The starting design was an antibody Fv modelled against a PEGA domain-containing protein from Alcaligenaceae. It sat across a pair of target loops and the strands beside them, with the heavy chain making most of the contact.

Target sequence: MAVRVAVRPWGEVLINGRSRGVSPPLREISLAPGRYQVTVRNASAGDHSMTLTVAPDRPAVISHEFK

Starting design: VH: QVKLVQSGAEVKKPGASVKVSCKASGYNFANYLTAWVRQAPGQGLEWIGEILPAAGATNYAQKFQGRATMTADTSTSTVYMELSSLRSEDTAVYYCARIDNEYYALDVWGQGTTVTVSS VL: DIQMTQSPSSLSASVGDRVTITCQASQDISKELNWYQQKPGKAPKLLIYYADKLESGVPSRFSGSGSGTDYTFTISSLQPEDIATYYCQQYVSSPLTFGGGTKVEIK

Backbone model:
């Protein structure tokens, strides 16, 4: 399943504790259906965590804006 | 005010490398993607890749993976693109551009750097 | 990769004419498309973003429309300074790809 990723201005995206890269330029992560612990990390703004559910019939998005 | 200024023209032989610089001013350079796009004579635009200076994160077109290397120096607000193993078909004008984070629009462009590869 | 097919490759029109350029994507790009103008010897300049939004400082005679795979760029009344090559660019997926360009000339 393709999961859209959009972090502003930027953030490292960790899925179940494993880094998948920095958004931007990372814009998409392939994940099997299931539940995931997501952390987005910015060097100056710190961490933001969320739970993501990926389902075959529902598009999922990882989105966050650091202020 | 927002401005990208590139290094000067280069003439190279096949097999050499070239490194083009792109100096940013007037904005928070580290937090924006900088793209590299090239244009061969009489041809269209071709995306090479992009870099986020704050994290050093890069994304390259597969065609350039292994030959292109982008780096950034945040202390001088400068992005570099190095292309190795040059061939005649790498002859082009090379542009850097700022990418808008919301719409992926290349909204500010450098003036271009002509790279000529000839034997 | 997403291919962008741009039509026509060139056109000639009179000052004041309505000019229409089309861009067709090889798959649905959901309006994630930008338009650029490039005058001879110059870097490209952003005109339209997100298919139909006008960049600041761009004259209102320029517009964009479309959805899915089919997108249109329009100059409502061609001016002499609009002589240029125009490019579309998708950003749905990597690599970013451009249309082949449309060269606009005054007859």
């Amino acid at each position: 399943m393709a999961v859209r990723v959009a972090v502003r201005p930027w953030g490292e995206v960790l899925i179940n504790g494993r880094s998948r890269g920095v958004s931007p330029p990372l814009r998409e992560i392939s994940l099997a259906p299931g539940r995931y612990q997501v952390t987005v990390r910015n060097a100056s703004a710190g961490d933001h965590s969320m739970t993501l559910t990926v389902a075959p019939d529902r598009p999922a998005v990882i989105s966050h804006e650091f202020k | 005010q927002v401005k990208l200024v590139q290094s000067g023209a280069e003439v190279k032989k096949p097999g050499a490398s070239v490194k083009v610089s792109c100096k940013a001013s007037g904005y928070n350079f580290a937090n924006y993607l900088t793209a590299w796009v090239r244009q061969a004579p009489g041809q269209g635009l071709e995306w090479i890749g992009e870099i986020l200076p704050a994290a050093g994160a890069t994304n390259y077109a597969q065609k350039f993976q292994g030959r292109a290397t982008m780096t950034a120096d945040t202390s001088t607000s400068t992005v570099y693109m190095e292309l190795s193993s040059l061939r005649s078909e790498d002859t082009a004008v090379y542009y850097c551009a700022r990418i808008d984070n919301e719409y992926y629009a290349l909204d500010v462009w450098g003036q271009g750097t002509t790279v000529t590869v000839s034997s | 990769d997403i291919q962008m097919t741009q039509s026509p490759s060139s056109l000639s029109a009179s000052v004041g004419d309505r000019v229409t350029i089309t861009c067709q994507a090889s798959q649905d790009i959901s309006k994630e498309l930008n338009w650029y103008q490039q005058k001879p010897g110059k870097a490209p300049k952003l005109l339209i973003y997100y298919a139909d939004k006008l960049e600041s400082g761009v004259p209102s005679r320029f517009s964009g429309s479309g959805s899915g795979t089919d997108y249109t760029f329009t100059i409502s009344s061609l001016q002499p300074e609009d002589i240029a090559t125009y490019y579309c660019q998708q950003y749905v997926s990597s690599p970013l790809t451009f249309g082949g360009g449309t060269k606009v000339e005054i007859k």

Binder residues carry H: or L: for the heavy or light chain, target residues have no prefix, and numbering runs sequentially along each chain. All structures and binding effects described here were computed, and none was measured.

In CDR-H1, H:Asn31 lay against Pro9 and Trp10 and hydrogen bonded to the latter, while H:Leu33 rested on Pro24 and Pro25. CDR-H2 covered Trp10, Val22 and Pro25, and H:Tyr104 of CDR-H3 leaned on Arg27. The light chain added a salt bridge from L:Glu32 to Arg4 and a backbone hydrogen bond from L:Tyr91 to Arg27.

## Mutant 1: L:Tyr91

Changing L:tyrosine 91 to asparagine in CDR-L3 gave a mutant that scored far below the starting design. The tyrosine had held Arg27 through a backbone hydrogen bond, but the mutant could not be placed reliably on the target. Asparagine has the same backbone, so the ring may have mattered indirectly, by supporting the loop.

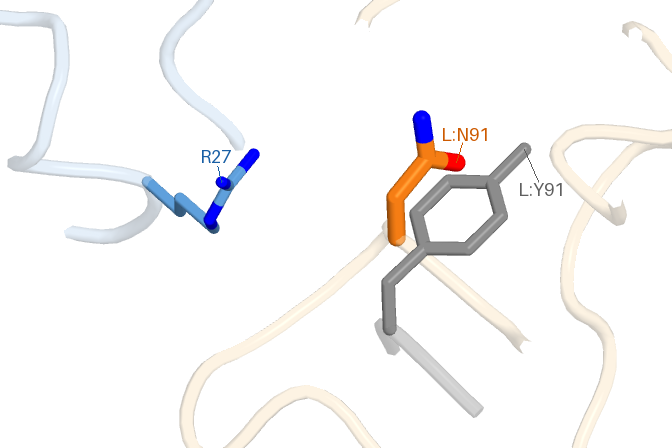
L:tyrosine 91 to asparagine beside Arg27, with the old side chain in gray, the new one in orange and target residues in blue. Dashes in these pictures mark polar contacts in a single prediction; the text goes by what most predictions agree on, which may be fewer bonds.

## Mutant 2: L:Leu96

With L:leucine 96 changed to threonine, predicted binding stayed about the same. Both side chains only grazed Arg27 from CDR-L3, perhaps being too short to engage it. A backbone hydrogen bond appeared between L:Ser93 and Arg27, but the starting design stayed in place.

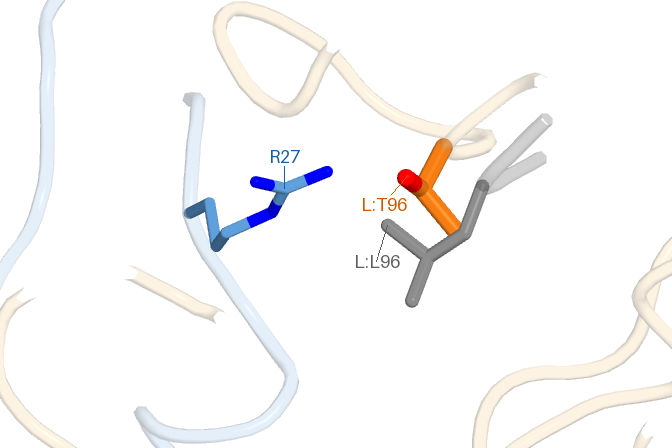
L:leucine 96 to threonine, shown with Arg27.

## Mutant 3: H:Glu102, H:Ala105 and L:Val92

The combination of H:glutamate 102 to tryptophan, H:alanine 105 to serine and L:valine 92 to histidine scored level with the starting design. In CDR-H3, the tryptophan lay against Arg8 and Glu65, where glutamate had only brushed Arg8, and position 105 had no lasting contact either way. L:His92 skimmed Arg4 as well as Arg27, and the L:Ser93 bond appeared again. The extra contact brought no net gain, and the set was dropped.

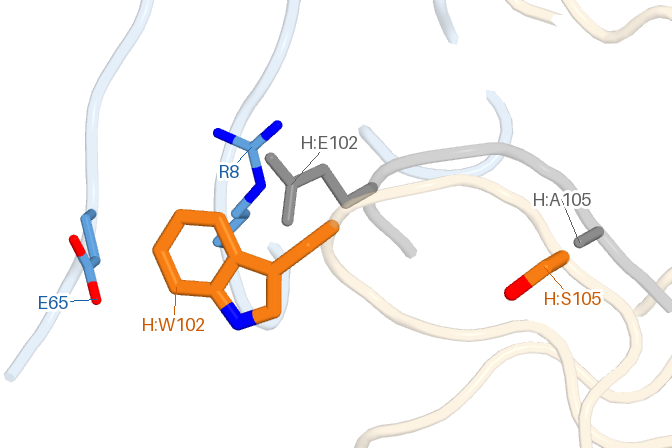
H:glutamate 102 to tryptophan and H:alanine 105 to serine, with Arg8 and Glu65.

## Mutant 4: H:Asn31, H:Leu33 and H:Tyr104

Together, H:asparagine 31 to tyrosine, H:leucine 33 to asparagine and H:tyrosine 104 to histidine were predicted to bind much worse than the starting design. The original residues had covered Pro9, Trp10, Pro24, Pro25 and Arg27, and without them no dependable pose emerged. Crowding at position 31 or a polar amide against the prolines could have been responsible, but the effects could not be separated.

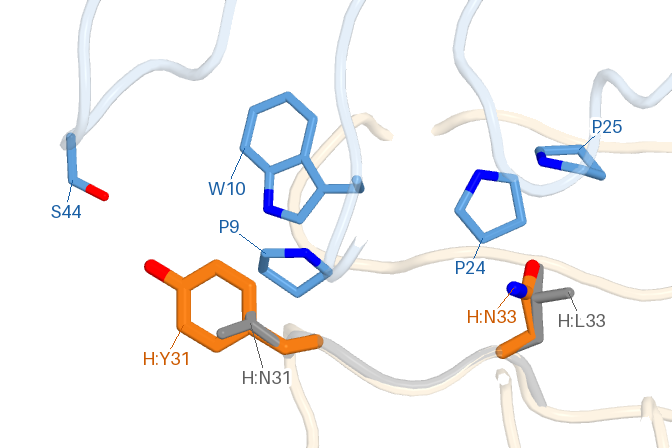
H:asparagine 31 to tyrosine and H:leucine 33 to asparagine, laid onto the earlier design's pose near Pro9, Trp10, Pro24 and Pro25.

## Mutant 5: H:Thr58

The mutation of H:threonine 58 to glutamine scored below the starting design. This CDR-H2 threonine had made only glancing contact with Pro25, yet the mutant's placement was uncertain. So light a contact did not explain the loss.

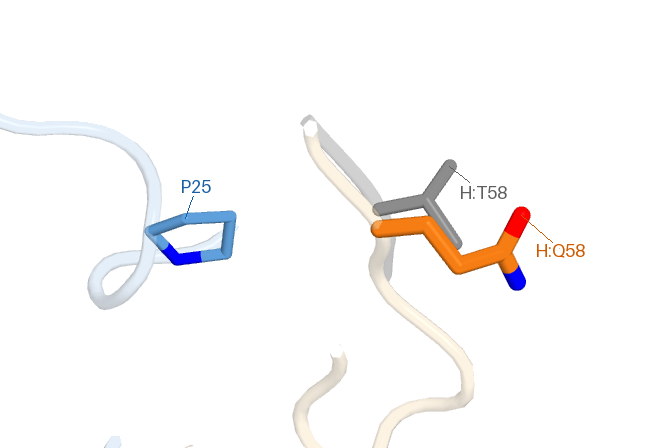
H:threonine 58 to glutamine next to Pro25.

## Mutant 6: H:Ala30 and L:Val92

Pairing H:alanine 30 to leucine with L:valine 92 to histidine improved predicted binding, and this became the best design so far. Position 30 in CDR-H1 had no consistent target contact before or after. In CDR-L3, histidine lightly touched Arg4 and Arg27, where valine had reached only Arg27. These contacts explained little, and since the histidine had also been in mutant 3, neither mutation could be credited alone.

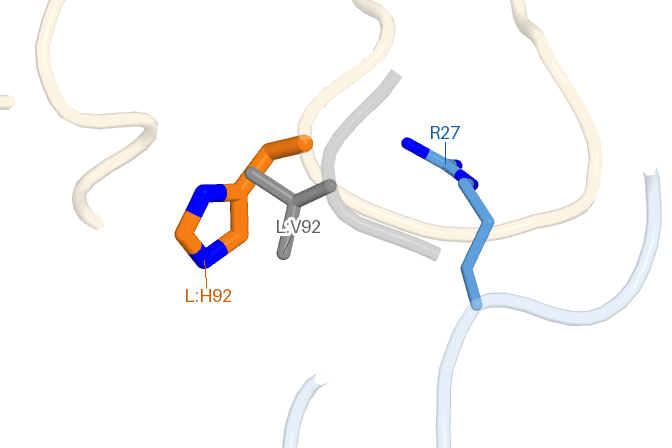
L:valine 92 to histidine, drawn with Arg27.

## Mutant 7: H:Tyr104

Changing H:tyrosine 104 to phenylalanine put the mutant below the best design so far. Tyrosine had rested against Arg27, whereas the phenylalanine version found no convincing pose. Only the hydroxyl was removed, which suggested that a polar tip on the ring suited this spot near the arginine.

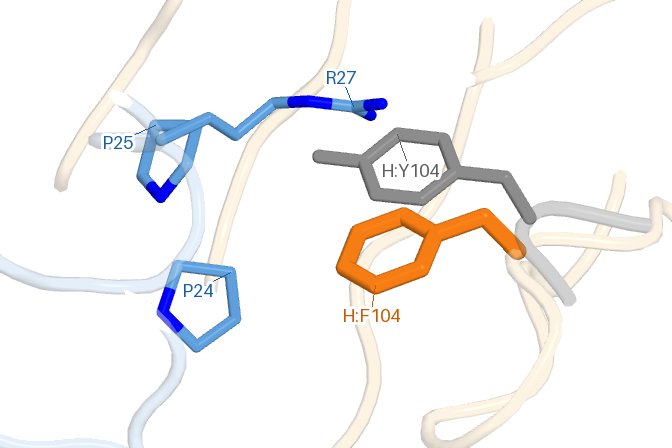
H:tyrosine 104 to phenylalanine among Pro24, Pro25 and Arg27.

## Mutant 8: L:Leu96

A mutant with L:leucine 96 changed to tyrosine was predicted to bind better than the best design so far, and it was carried forward. The tyrosine hydrogen bonded to Arg27, which leucine had scarcely reached, and L:Glu32 gained a salt bridge to the same arginine. Since threonine had made no difference here, the likely advantage was a polar group on a side chain long enough to deliver it.

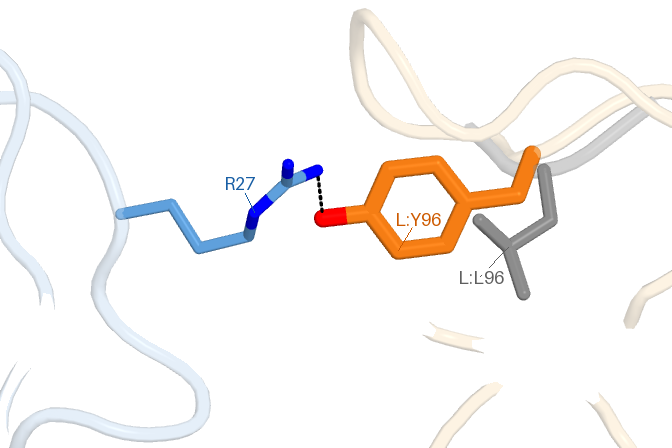
L:leucine 96 to tyrosine, shown with Arg27.

## Mutant 9: H:Leu33 and H:Leu106

The pair H:leucine 33 to valine and H:leucine 106 to methionine scored above mutant 8 and replaced it. Valine kept the contact with Pro24 but gave up Pro25, while position 106 in CDR-H3 stayed clear of the target. H:Asn101 now settled against Arg8. A smaller nonpolar residue at position 33 may have let CDR-H3 approach more closely, though the methionine could also have shifted the loop.

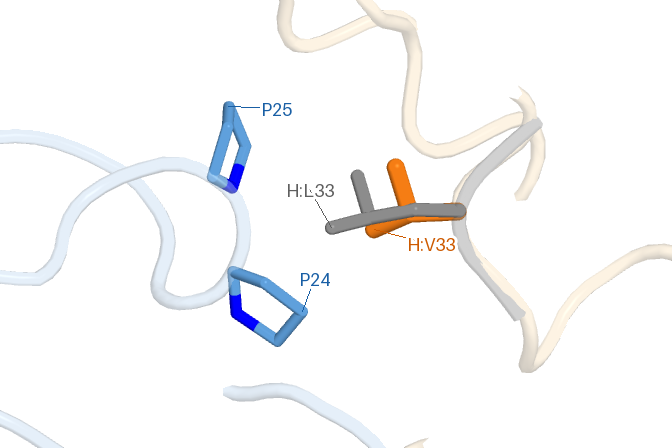
H:leucine 33 to valine beside Pro24 and Pro25.

## Mutant 10: H:Asn31, H:Asn101 and L:Tyr96

Predicted binding fell sharply from the best design so far with H:asparagine 31 to glycine, H:asparagine 101 to serine and L:tyrosine 96 to aspartate. The old side chains had engaged Pro9 and Trp10, Arg8, and Arg27 respectively, and the mutant had no trustworthy pose. Glycine left no side chain for the Pro9 loop, and aspartate, despite its complementary charge, may have been too short for Arg27. No single cause was isolated.

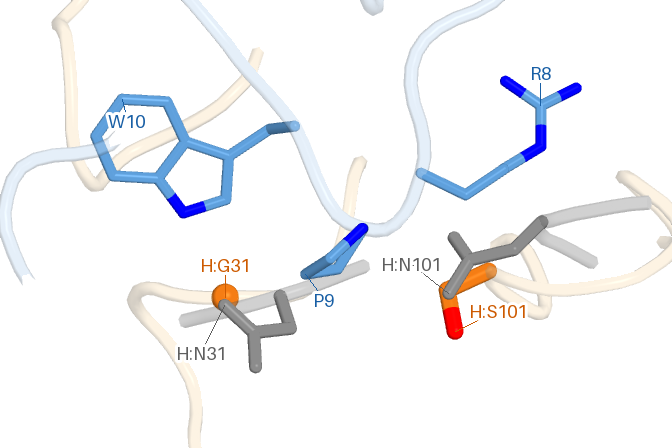
H:asparagine 101 to serine and H:asparagine 31 to glycine, with Arg8, Pro9 and Trp10.

## Mutant 11: H:Asp100 and H:Asn101

Combining H:aspartate 100 to glutamate with H:asparagine 101 to serine left the score essentially unchanged. Neither acid held a steady contact, and serine lay against Arg8 as asparagine had. Mutant 9 remained the best design so far.

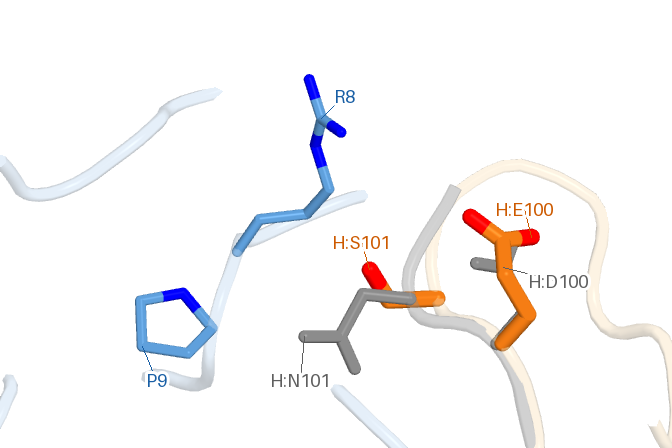
H:asparagine 101 to serine and H:aspartate 100 to glutamate near Arg8 and Pro9.

## Mutant 12: H:Asn101, H:Glu102 and H:Tyr103

With H:asparagine 101 to serine, H:glutamate 102 to tryptophan and H:tyrosine 103 to phenylalanine, the design scored above mutant 9, and all three mutations were kept. Serine hydrogen bonded to the backbone of Val7 and Pro9 and touched Pro24. Tryptophan spread over Ala6, Val7, Arg8, His64 and Glu65, a strand surface that glutamate had hardly met. Position 103 remained out of contact. H:Asp100 gained a salt bridge to Arg8, while the H:Asn31 bond to Trp10 and the H:Ala57 contact with Val22 disappeared.

Serine and tryptophan had each appeared earlier without a gain. They may have worked together here, with the small residue tucking against the backbone and the broad ring covering the strands, although the phenylalanine and earlier mutations could have contributed.

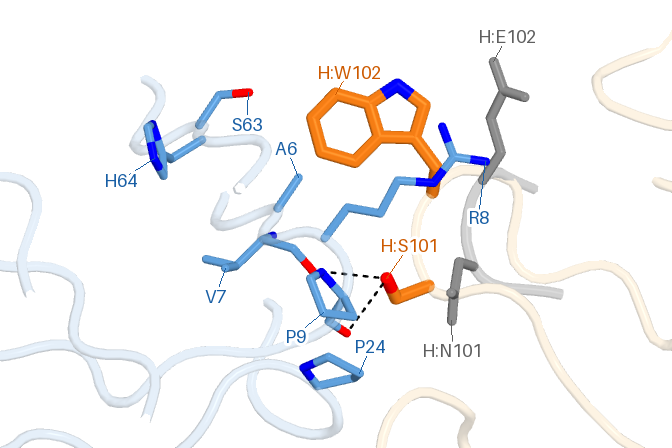
H:glutamate 102 to tryptophan and H:asparagine 101 to serine against Ala6, Val7, Arg8, Pro9, Pro24 and His64.

## Mutant 13: H:Asn28, H:Asp100 and H:Tyr104

The set H:asparagine 28 to threonine, H:aspartate 100 to glutamate and H:tyrosine 104 to phenylalanine scored far below the best design so far. Position 28 was out of contact either way. Glutamate did not keep the Arg8 salt bridge, phenylalanine retained Arg27 but lost Pro24, and H:Ser101 lost its backbone bonds and Pro24. The H:Asn31 bond and the H:Ala57 contact with Val22 returned without compensating. Glutamate had been tolerated in mutant 11, before the bridge existed, so length may have mattered only in the closer fit. Phenylalanine had already hurt on its own.

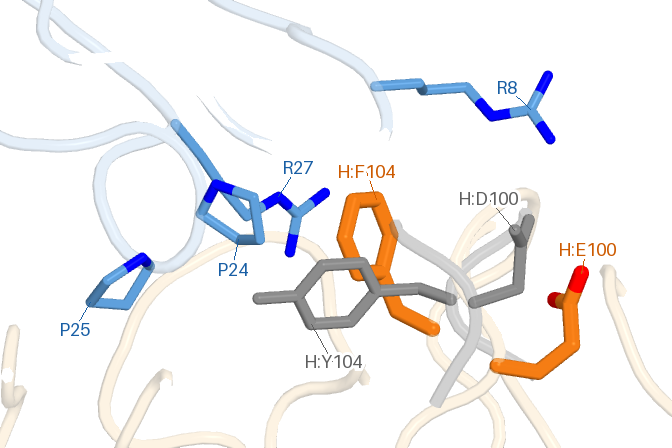
H:tyrosine 104 to phenylalanine and H:aspartate 100 to glutamate, with Arg8, Pro24, Pro25 and Arg27.

## Mutant 14: H:Asn31 and L:Tyr96

Changing H:asparagine 31 to tyrosine and L:tyrosine 96 to asparagine was predicted to weaken binding greatly relative to the best design so far. The original residues had touched Pro9 and bonded to Arg27, and the mutant could not be positioned with confidence. Extra bulk at position 31, lost reach at position 96 or both may have been the cause.

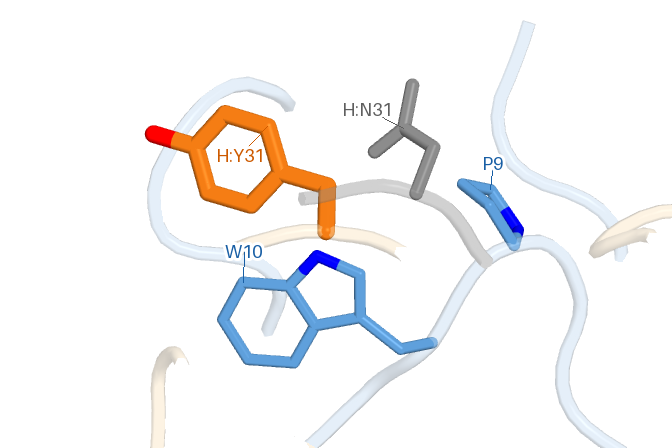
H:asparagine 31 to tyrosine beside Pro9 and Trp10.

## Mutant 15: H:Leu30, H:Ser101 and H:Trp102

A mutant carrying H:leucine 30 to isoleucine, H:serine 101 to alanine and H:tryptophan 102 to leucine scored far below the best design so far. Position 30 lost a faint contact with Trp10. Alanine, lacking serine's hydroxyl, only brushed Arg8 and Pro9, and leucine at 102 kept just Arg8 of the tryptophan's patch. The H:Asp100 salt bridge also went, while the H:Asn31 bond and the H:Ala57 contact with Val22 came back. The loosened CDR-H3 was the likeliest cause.

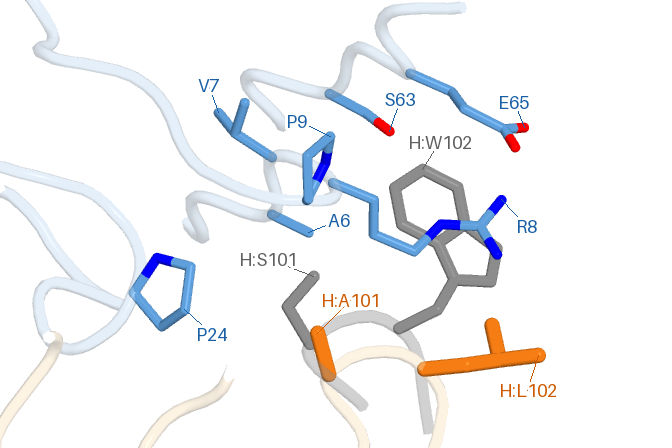
H:tryptophan 102 to leucine and H:serine 101 to alanine, with Ala6, Val7, Arg8, Pro9, Pro24 and Glu65.

## The final design and what the target favored

Mutant 12 was the best overall, with a confidently modelled interface and far better predicted binding than the start. It carried H:Leu30, H:Val33, H:Ser101, H:Trp102, H:Phe103, H:Met106, L:His92 and L:Tyr96.

Final design: VH: QVKLVQSGAEVKKPGASVKVSCKASGYNFLNYVTAWVRQAPGQGLEWIGEILPAAGATNYAQKFQGRATMTADTSTSTVYMELSSLRSEDTAVYYCARIDSWFYAMDVWGQGTTVTVSS VL: DIQMTQSPSSLSASVGDRVTITCQASQDISKELNWYQQKPGKAPKLLIYYADKLESGVPSRFSGSGSGTDYTFTISSLQPEDIATYYCQQYHSSPYTFGGGTKVEIK

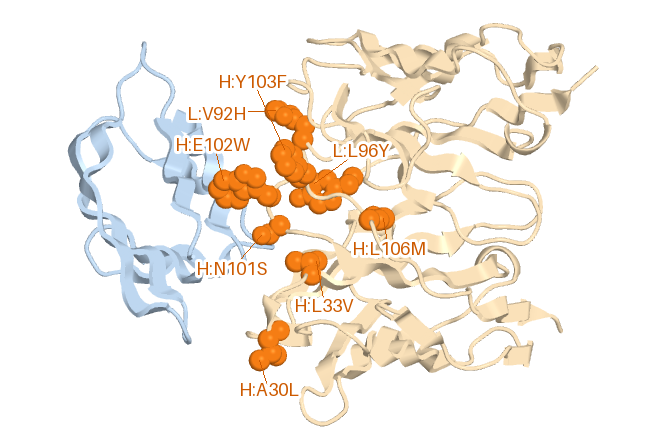
The whole final complex, with the target in pale blue, the binder in pale orange and side chains that differ from the start as orange spheres.

The predictions favored a CDR-H3 fitted closely around Arg8, combining a short acid at H:100, a small hydroxyl at H:101 for the Val7 and Pro9 backbone, and a broad aromatic ring at H:102 across the strands. Around Arg27 they favored tyrosines at H:104, L:91 and L:96, with L:Glu32 bridging to both Arg4 and Arg27 and the L:His92 backbone bonding to Arg4. The patch of Trp10, Val22, Pro24 and Pro25 was covered largely by small or nonpolar side chains, including H:Val33 and the unchanged H:Leu52, H:Ala54, H:Ala55 and H:Ala57.

The changes to avoid, by these predictions, were removing the H:Tyr104 hydroxyl, putting asparagine at L:91 and putting glutamine at H:58. Replacing H:Asn31, shortening L:Tyr96 and disturbing the fitted H:100 to H:102 stretch also went with large losses, though only in combined mutants.